# Side-chain choices in a minibinder for a Leptospira DUF4157 protein

The target is a DUF4157 domain-containing protein from Leptospira.

Target sequence: MVSVIGSRRCTYEKKKPLLANLDFGCFPGMIAFSCGASYEEIHKSFEKNSPWQVGLESHKEAIEKCFGLGCKSVVANAKTGKVTLCFYIILKDFSFRRDDHIAILAHEITHINQFYLKDILDRNREFEAEAHLHTHIMIQCLKELRKWKR

Starting binder sequence: SEEEEIAEEFRSLLRAIYRADPEIFKSDEVLRNLINGWLVVKEEGSLEEKRALLERLKEEEKRILEKIRQ

The two are predicted to dock like this:
Amino acid sequence: MVSVIGSRRCTYEKKKPLLANLDFGCFPGMIAFSCGASYEEIHKSFEKNSPWQVGLESHKEAIEKCFGLGCKSVVANAKTGKVTLCFYIILKDFSFRRDDHIAILAHEITHINQFYLKDILDRNREFEAEAHLHTHIMIQCLKELRKWKR
Amino acid sequence: SEEEEIAEEFRSLLRAIYRADPEIFKSDEVLRNLINGWLVVKEEGSLEEKRALLERLKEEEKRILEKIRQ
């Protein structure tokens, strides 16, 4: 029989989810990026000091079913009272060795850019602005994923 | 609809600023706050709130274009 159990080994049972905040580069806005996080973990990541439940509950089924999801919701900072729109990029898992995972990530970034640029700039300038935004968000995502997969 | 006309004008003013100097979107805090406000108001705001943001953006566009001209 062994040794000491119950004080340390349990903490290695599950890999921690990736939860990170990204930005739209030169444009204002907030992106919550997650990988390997359950709906409950994403929901809790807004900490209990804000009503981050607003809007995200309506995405619960999609978050649970889809391998990748790009969506948005209105959020409030309970400390300051500030209200803003948060965009989400949510992946169930990611491997740099899987081309389909990279493609899914790029696909969801495209959705976020389309949601964002529809309200800010029109189609006549979307080619260049969209390309720069996509590159900027993709770099941030890959940077966070490299830290997470170390 | 009036809401669509407001939204088109809002985007048009932002395009004018973007074409003049894209970096102003990063450095001008008033502009960044107006854009954040618009993103929320577009989803959940009243017509009056949308009109107010448009009028404020009109004022700020004048200031910003003058700033860029220097």

Every structure and every effect on binding described here comes from computation, not from experiment.

## Binder helices 1 and 2

The first candidate adds R15F and V40T to the starting design, which serves as the parent. Predicted affinity is lower. In the parent, R15 in helix 1 rests against target L121, and V40 in helix 3 against target V83 and T84. The candidate cannot be placed reliably on the target, so its contacts are unknown and neither mutation can be singled out.

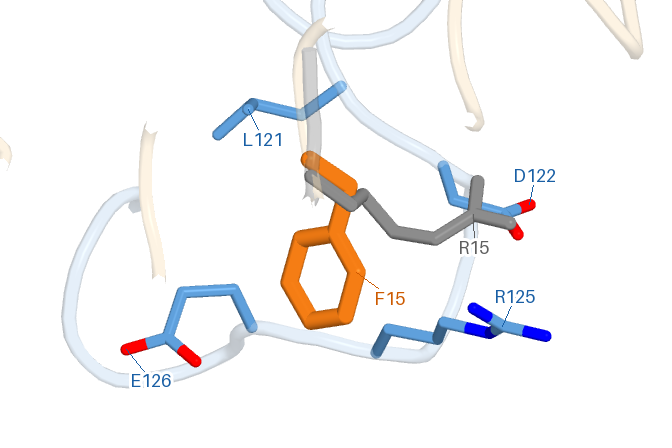
R15F near target L121, D122, R125 and E126, with the old side chain in gray, the new one in orange and target residues in blue. Throughout, dashed lines are the polar contacts of just the one model drawn; some don't hold up in repeat predictions, and the text doesn't count them.

F25Y and K26F, both in helix 2, are together computed to be strongly unfavorable. The parent's F25 lies against target F27, while its K26 touches target C26 and shares a backbone-to-backbone hydrogen bond with it. An added hydroxyl and a bulky ring may disturb this fit, but the candidate's binding mode is too uncertain to tell.

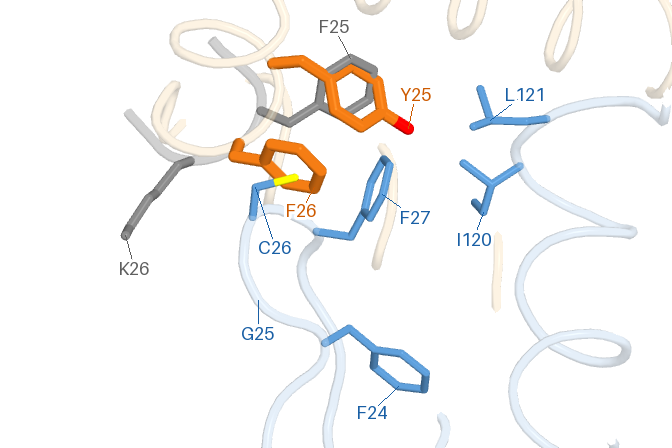
F25Y and K26F, laid onto the parent's pose, near target G25, C26 and F27.

With L14Y and R15Y, predicted affinity is much lower. These binder positions originally meet target I120 and L121, respectively. No dependable complex emerges, so it is only an inference that adjacent tyrosines are too bulky for this face of helix 1.

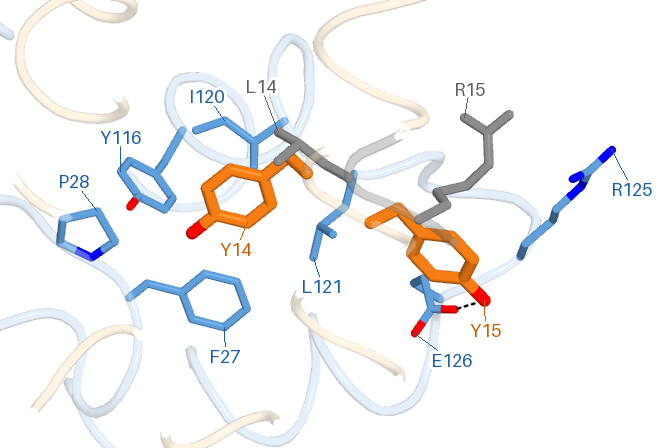
L14Y and R15Y near target I120, L121, R125 and E126.

The single mutation R11E is predicted to be deleterious. Like the arginine, the glutamate lies against target D119 and I120, but it also brings a negative charge close to target D122. Binder L39 and K42 pick up contact with D119, without making up the difference. This acidic stretch plausibly favors a long, positive side chain.

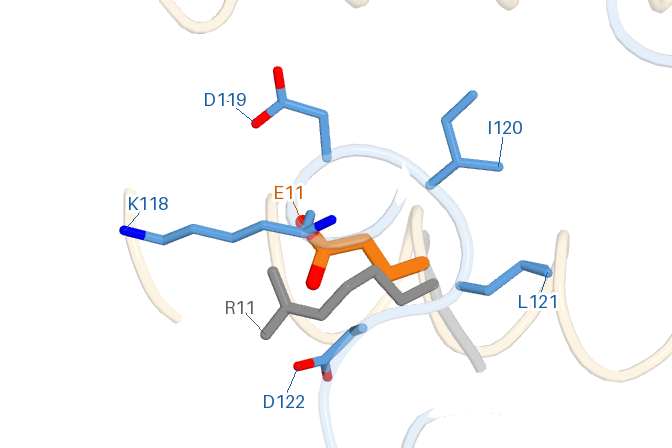
R11E beside target D119, I120 and D122.

K26M alone gives a much lower predicted affinity, and the parent's hold on target C26 gives way to an uncertain placement. Methionine has the same backbone atoms as lysine, so the hydrogen bond should in principle remain possible. The lysine side chain seems to matter, though the contacts do not reveal why.

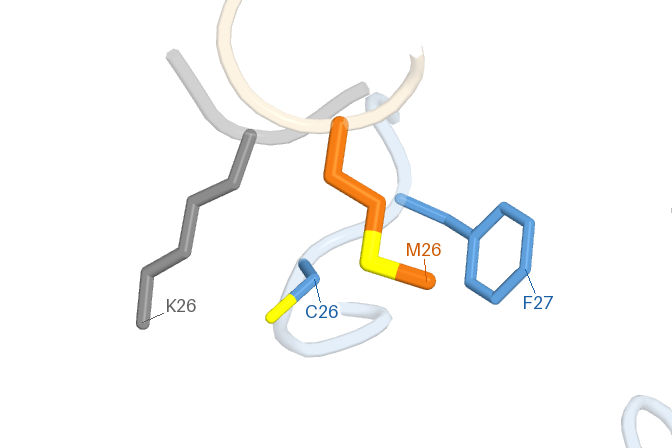
K26M beside target C26 and F27.

R15M with F25I is predicted to be strongly deleterious. Methionine removes the charge from the binder residue beside target L121, and isoleucine removes the ring that meets target F27. The modelled arrangement is unreliable, and either change could be responsible.

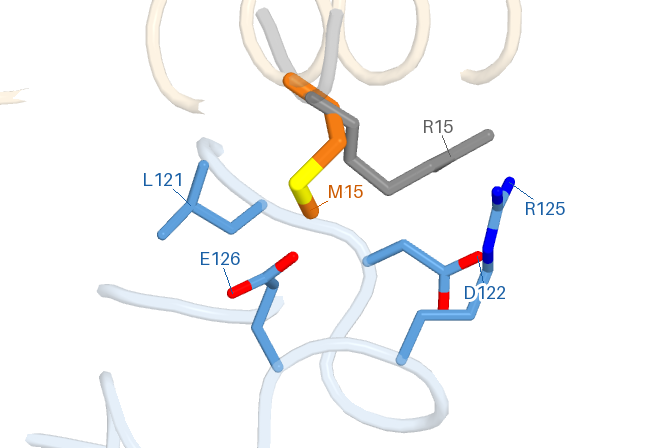
R15M near target L121, D122, R125 and E126.

For R11W, predicted affinity is lower. A rigid, neutral indole replaces the flexible arginine that lies along target D119 and I120, and the candidate finds no well-defined position. Like R11E, it gives up a positive charge beside an acidic loop and helix end, which may be the shared cost. None of these candidates is carried forward.

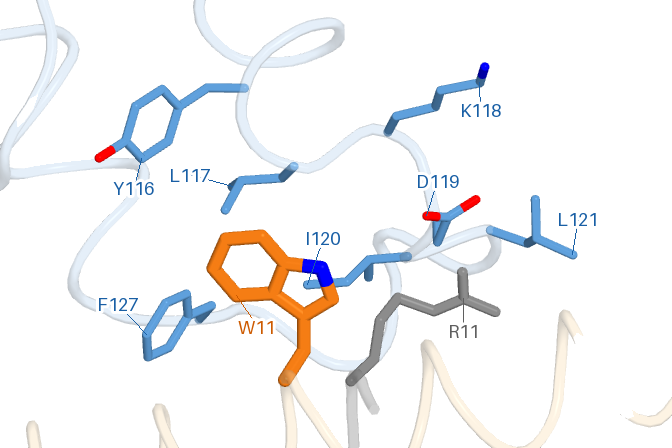
R11W near target K118, D119, I120 and L121.

## Nonpolar contacts and the periphery

N36L, in helix 3, is computed to be favorable. Both asparagine and leucine touch target P28, but a proline ring offers a nonpolar surface that probably suits leucine better than a polar amide. Binder F25 also gains contact with target C26. This candidate becomes the parent.

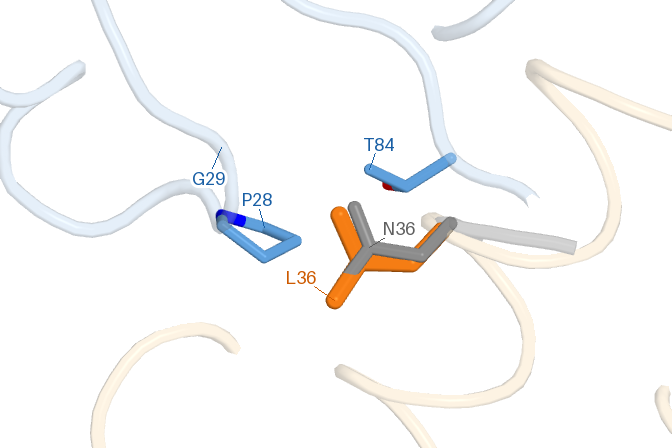
N36L near target P28, G29 and T84.

A52D is predicted to be neutral. The position lies in helix 4, where neither alanine nor aspartate makes lasting contact with the target, so the new charge has no evident partner. The mutation is not kept.

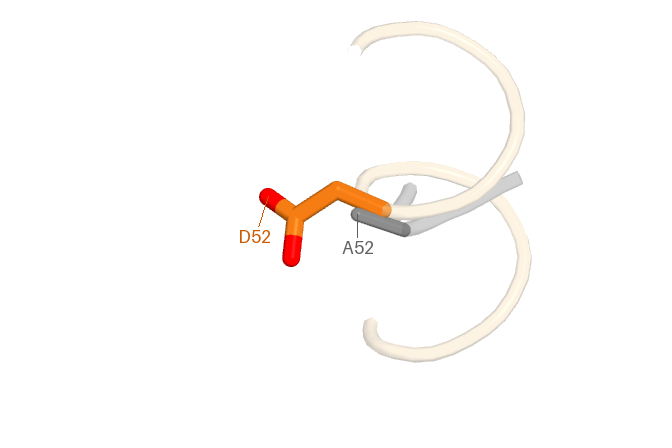
A52D, with no target residue close enough to be drawn.

Combining L14V and E23S gives a higher predicted affinity. Where leucine touches target I120, the smaller valine touches both I120 and L121, and binder R11 now reaches L121 as well. A compact side chain may let helix 1 settle more closely. Binder position 23, in helix 2, has no persistent target contact before or after, but it loses a negative charge and could also contribute. Both mutations pass into the new parent.

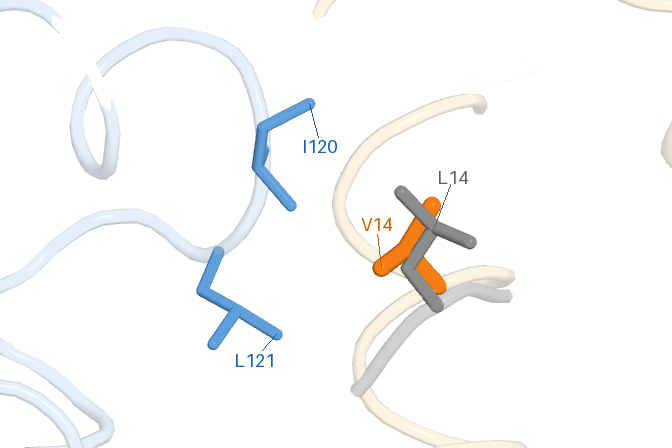
L14V beside target I120 and L121.

## Around target residues 116 to 126

R15E with I35F leaves predicted affinity about the same. In the current parent, R15 lies against target R125 and E126, close to the like charge of R125. Glutamate forms a salt bridge with R125, hydrogen-bonds to the backbone of target D122 and touches target L121, but now has its own like charge nearby in E126. In helix 3, F35 keeps the isoleucine's contacts with target P28 and I120 and adds target F27 and Y116.

Elsewhere, binder E8 and R11 form salt bridges with target R125 and D119, respectively. However, binder V14 loses target I120 and L121, and binder Y18 loses target A129. The gains and losses appear to cancel, and the parent stays.

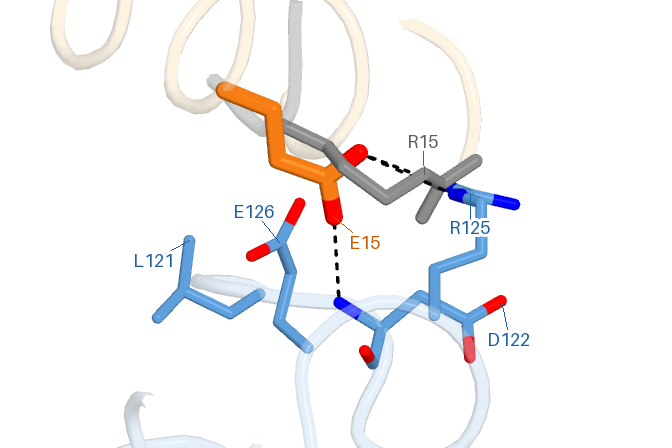
R15E among target L121, D122, R125 and E126.

The helix 3 pair I35L and L39F is computed to be strongly unfavorable. L35 still meets target P28 and I120, while F39 retains the leucine's contacts with target L85, Y116 and I120 and adds D119. Further along the helix, K42 no longer rests against target D119, nor E43 against target L85. The larger ring may displace its neighbors, although the altered branching at position 35 could matter too. Keeping the same partners does not guarantee the same fit.

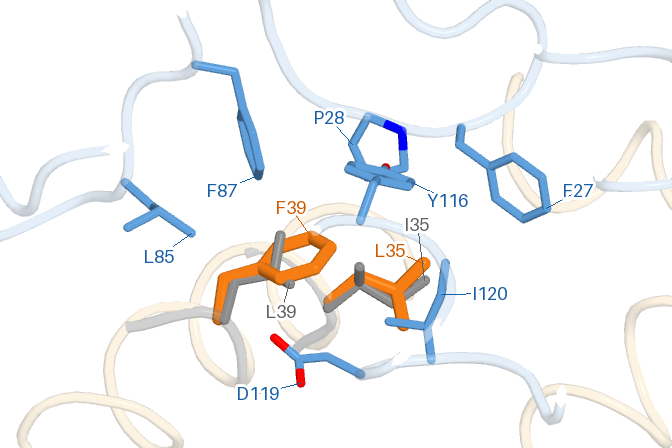
I35L and L39F near target P28, L85, Y116, D119 and I120.

R11Y is predicted to be deleterious. Tyrosine keeps the arginine's contacts with target D119 through D122 and adds a hydrogen bond to the backbone of target K118. Yet binder V14 and I35 lose target I120, and binder W38 no longer lies against D119, although binder L39 now does. All three replacements of R11 lower predicted affinity, suggesting that its positive charge and flexible chain are hard to substitute.

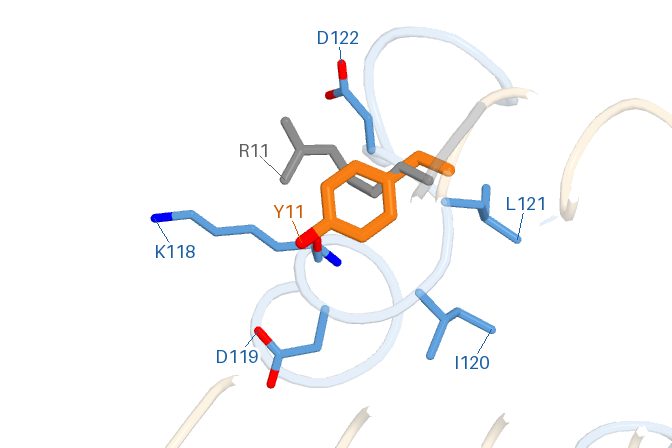
R11Y beside target K118, D119, I120, L121 and D122.

With K42V and E44I in helix 3, predicted affinity is higher. V42 still touches target D119 but gives up the lysine's salt bridge, and I44 takes over the glutamate's contact with target V74. Binder L39 loses target L85. Isoleucine is a natural match for valine, and exposed salt bridges often contribute little because water competes for both charges. Either point could help explain the result, since the mutations are not tested separately. This candidate is the new parent.

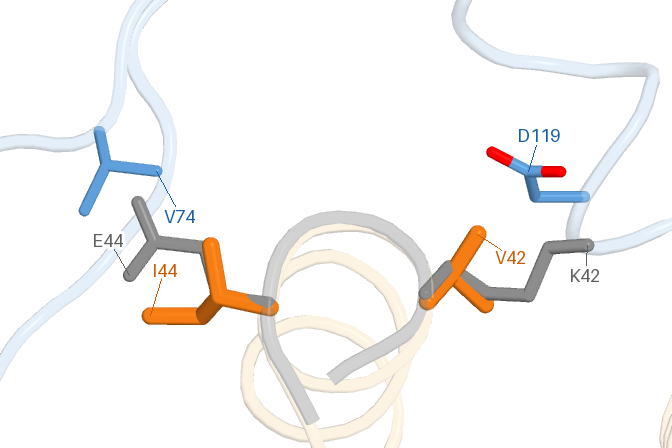
K42V and E44I beside target D119 and V74.

## Target F27 and the rim of the interface

Y18N together with F25G makes predicted affinity much lower. The parent's Y18, in helix 1, spans target F27 and A129, whereas asparagine reaches only F27. Binder F25 covers target C26 and F27, whereas glycine merely grazes target P28. The hydrogen bonds from binder K26 and R32 to the backbone of target C26 also disappear, although K26 finds new contacts with target G25 and F27. Removing both rings probably strips away the support that holds this target loop in position.

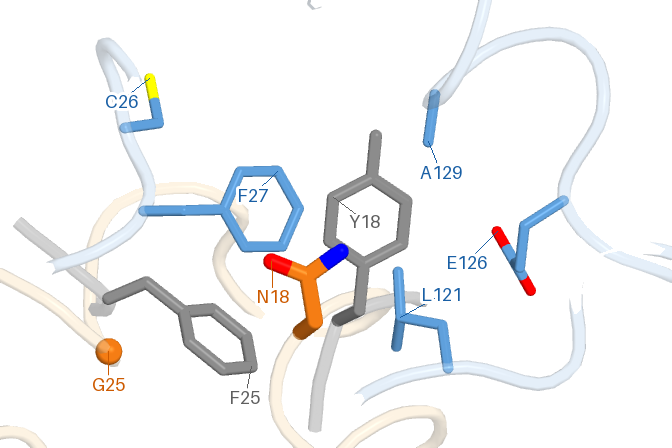
Y18N and F25G near target C26, F27, L121 and A129.

S12E and R63K are jointly predicted to be neutral. In helix 1, E12 forms a salt bridge with target R125, where serine has no stable contact. Position 63, in helix 4, stays clear of the target with either residue. An extra charge pair at the rim brings no evident benefit, and neither mutation is kept.

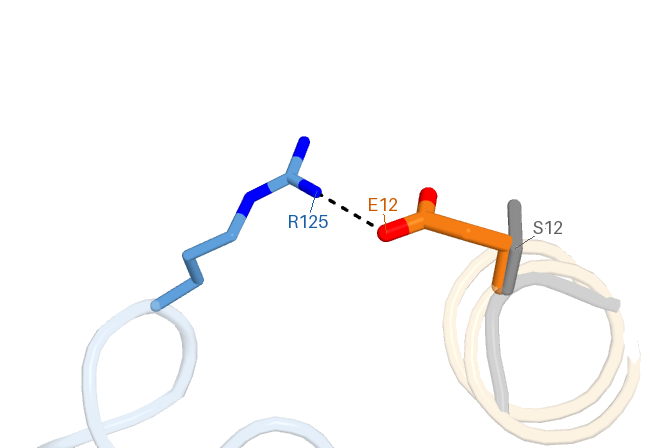
S12E beside target R125.

A16E in helix 1 and S27T in helix 2 produce essentially no change in predicted affinity. Neither binder position engages the target consistently, before or after mutation, which fits the outcome. The parent is retained.

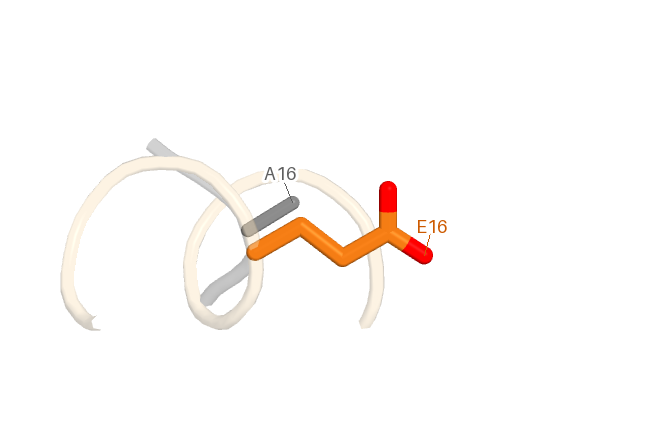
A16E, with no target residue near enough to be shown.

Y18V with R19K is computed to be strongly unfavorable. Valine keeps the tyrosine's contact with target F27 but not with A129, and lysine fails to maintain the salt bridge that the parent's R19 makes with target E126. Binder F25 also loses target C26. Both candidates that shrink Y18 lose A129, suggesting that its reach matters, but each carries a second mutation that may share the responsibility.

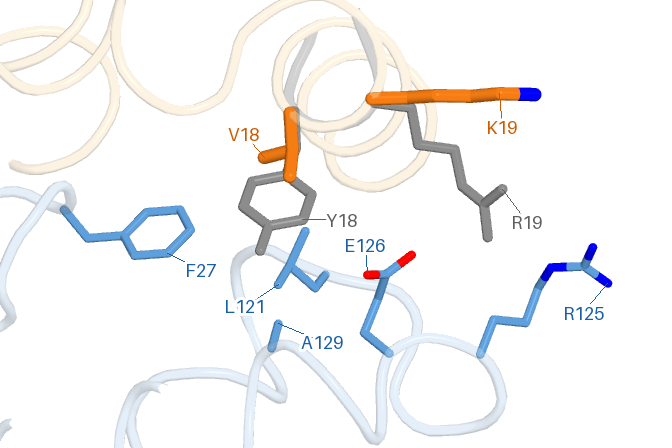
Y18V and R19K near target F27, E126 and A129.

## What the target wants from a binder

The best design carries L14V, E23S, N36L, K42V and E44I. Its predicted affinity is much higher than that of the starting design, and its interface is modelled with confidence.

Final binder sequence: SEEEEIAEEFRSLVRAIYRADPSIFKSDEVLRNLILGWLVVVEIGSLEEKRALLERLKEEEKRILEKIRQ

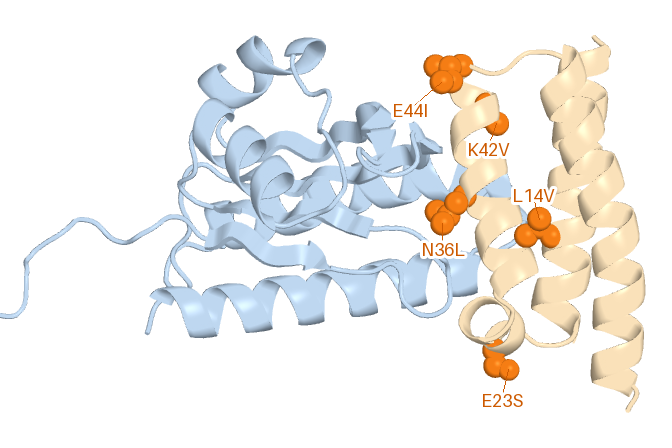
The final complex, with the target in pale blue, the binder in pale orange and the side chains that differ from the start as orange spheres.

At the target loop from C26 to P28, the predictions favor binder aromatics Y18 and F25 against F27, with I35 and L36 against P28. Leucine at position 36 is the only gain traced to a single mutation. Binder K26 and R32 hydrogen-bond to the backbone of target C26, and K26 is best left as lysine.

Along target Y116 to L121, the favored binder has arginine at position 11, a compact valine at 14, leucine at 39 and valine at 42, with W38 hydrogen-bonding to the backbone of target D119. Against the target's strands, it places nonpolar V40 on V83 and T84 and nonpolar I44 on V74, while its E43 pairs with target K72. Near target R125 and E126, it retains R15 and R19, though glutamate at 15 is tolerated alongside I35F.

The predictions argue against acidic or aromatic residues at binder position 11. Less certainly, because the evidence comes from paired mutations, they disfavor rings at 14, 15 and 39, small residues at 18 and any of the tested replacements for F25. Added salt bridges at the rim and changes away from the interface show little benefit on their own. Overall, the predictions favor well-fitted nonpolar side chains and intact backbone hydrogen bonds over extra bulk or extra charge pairs.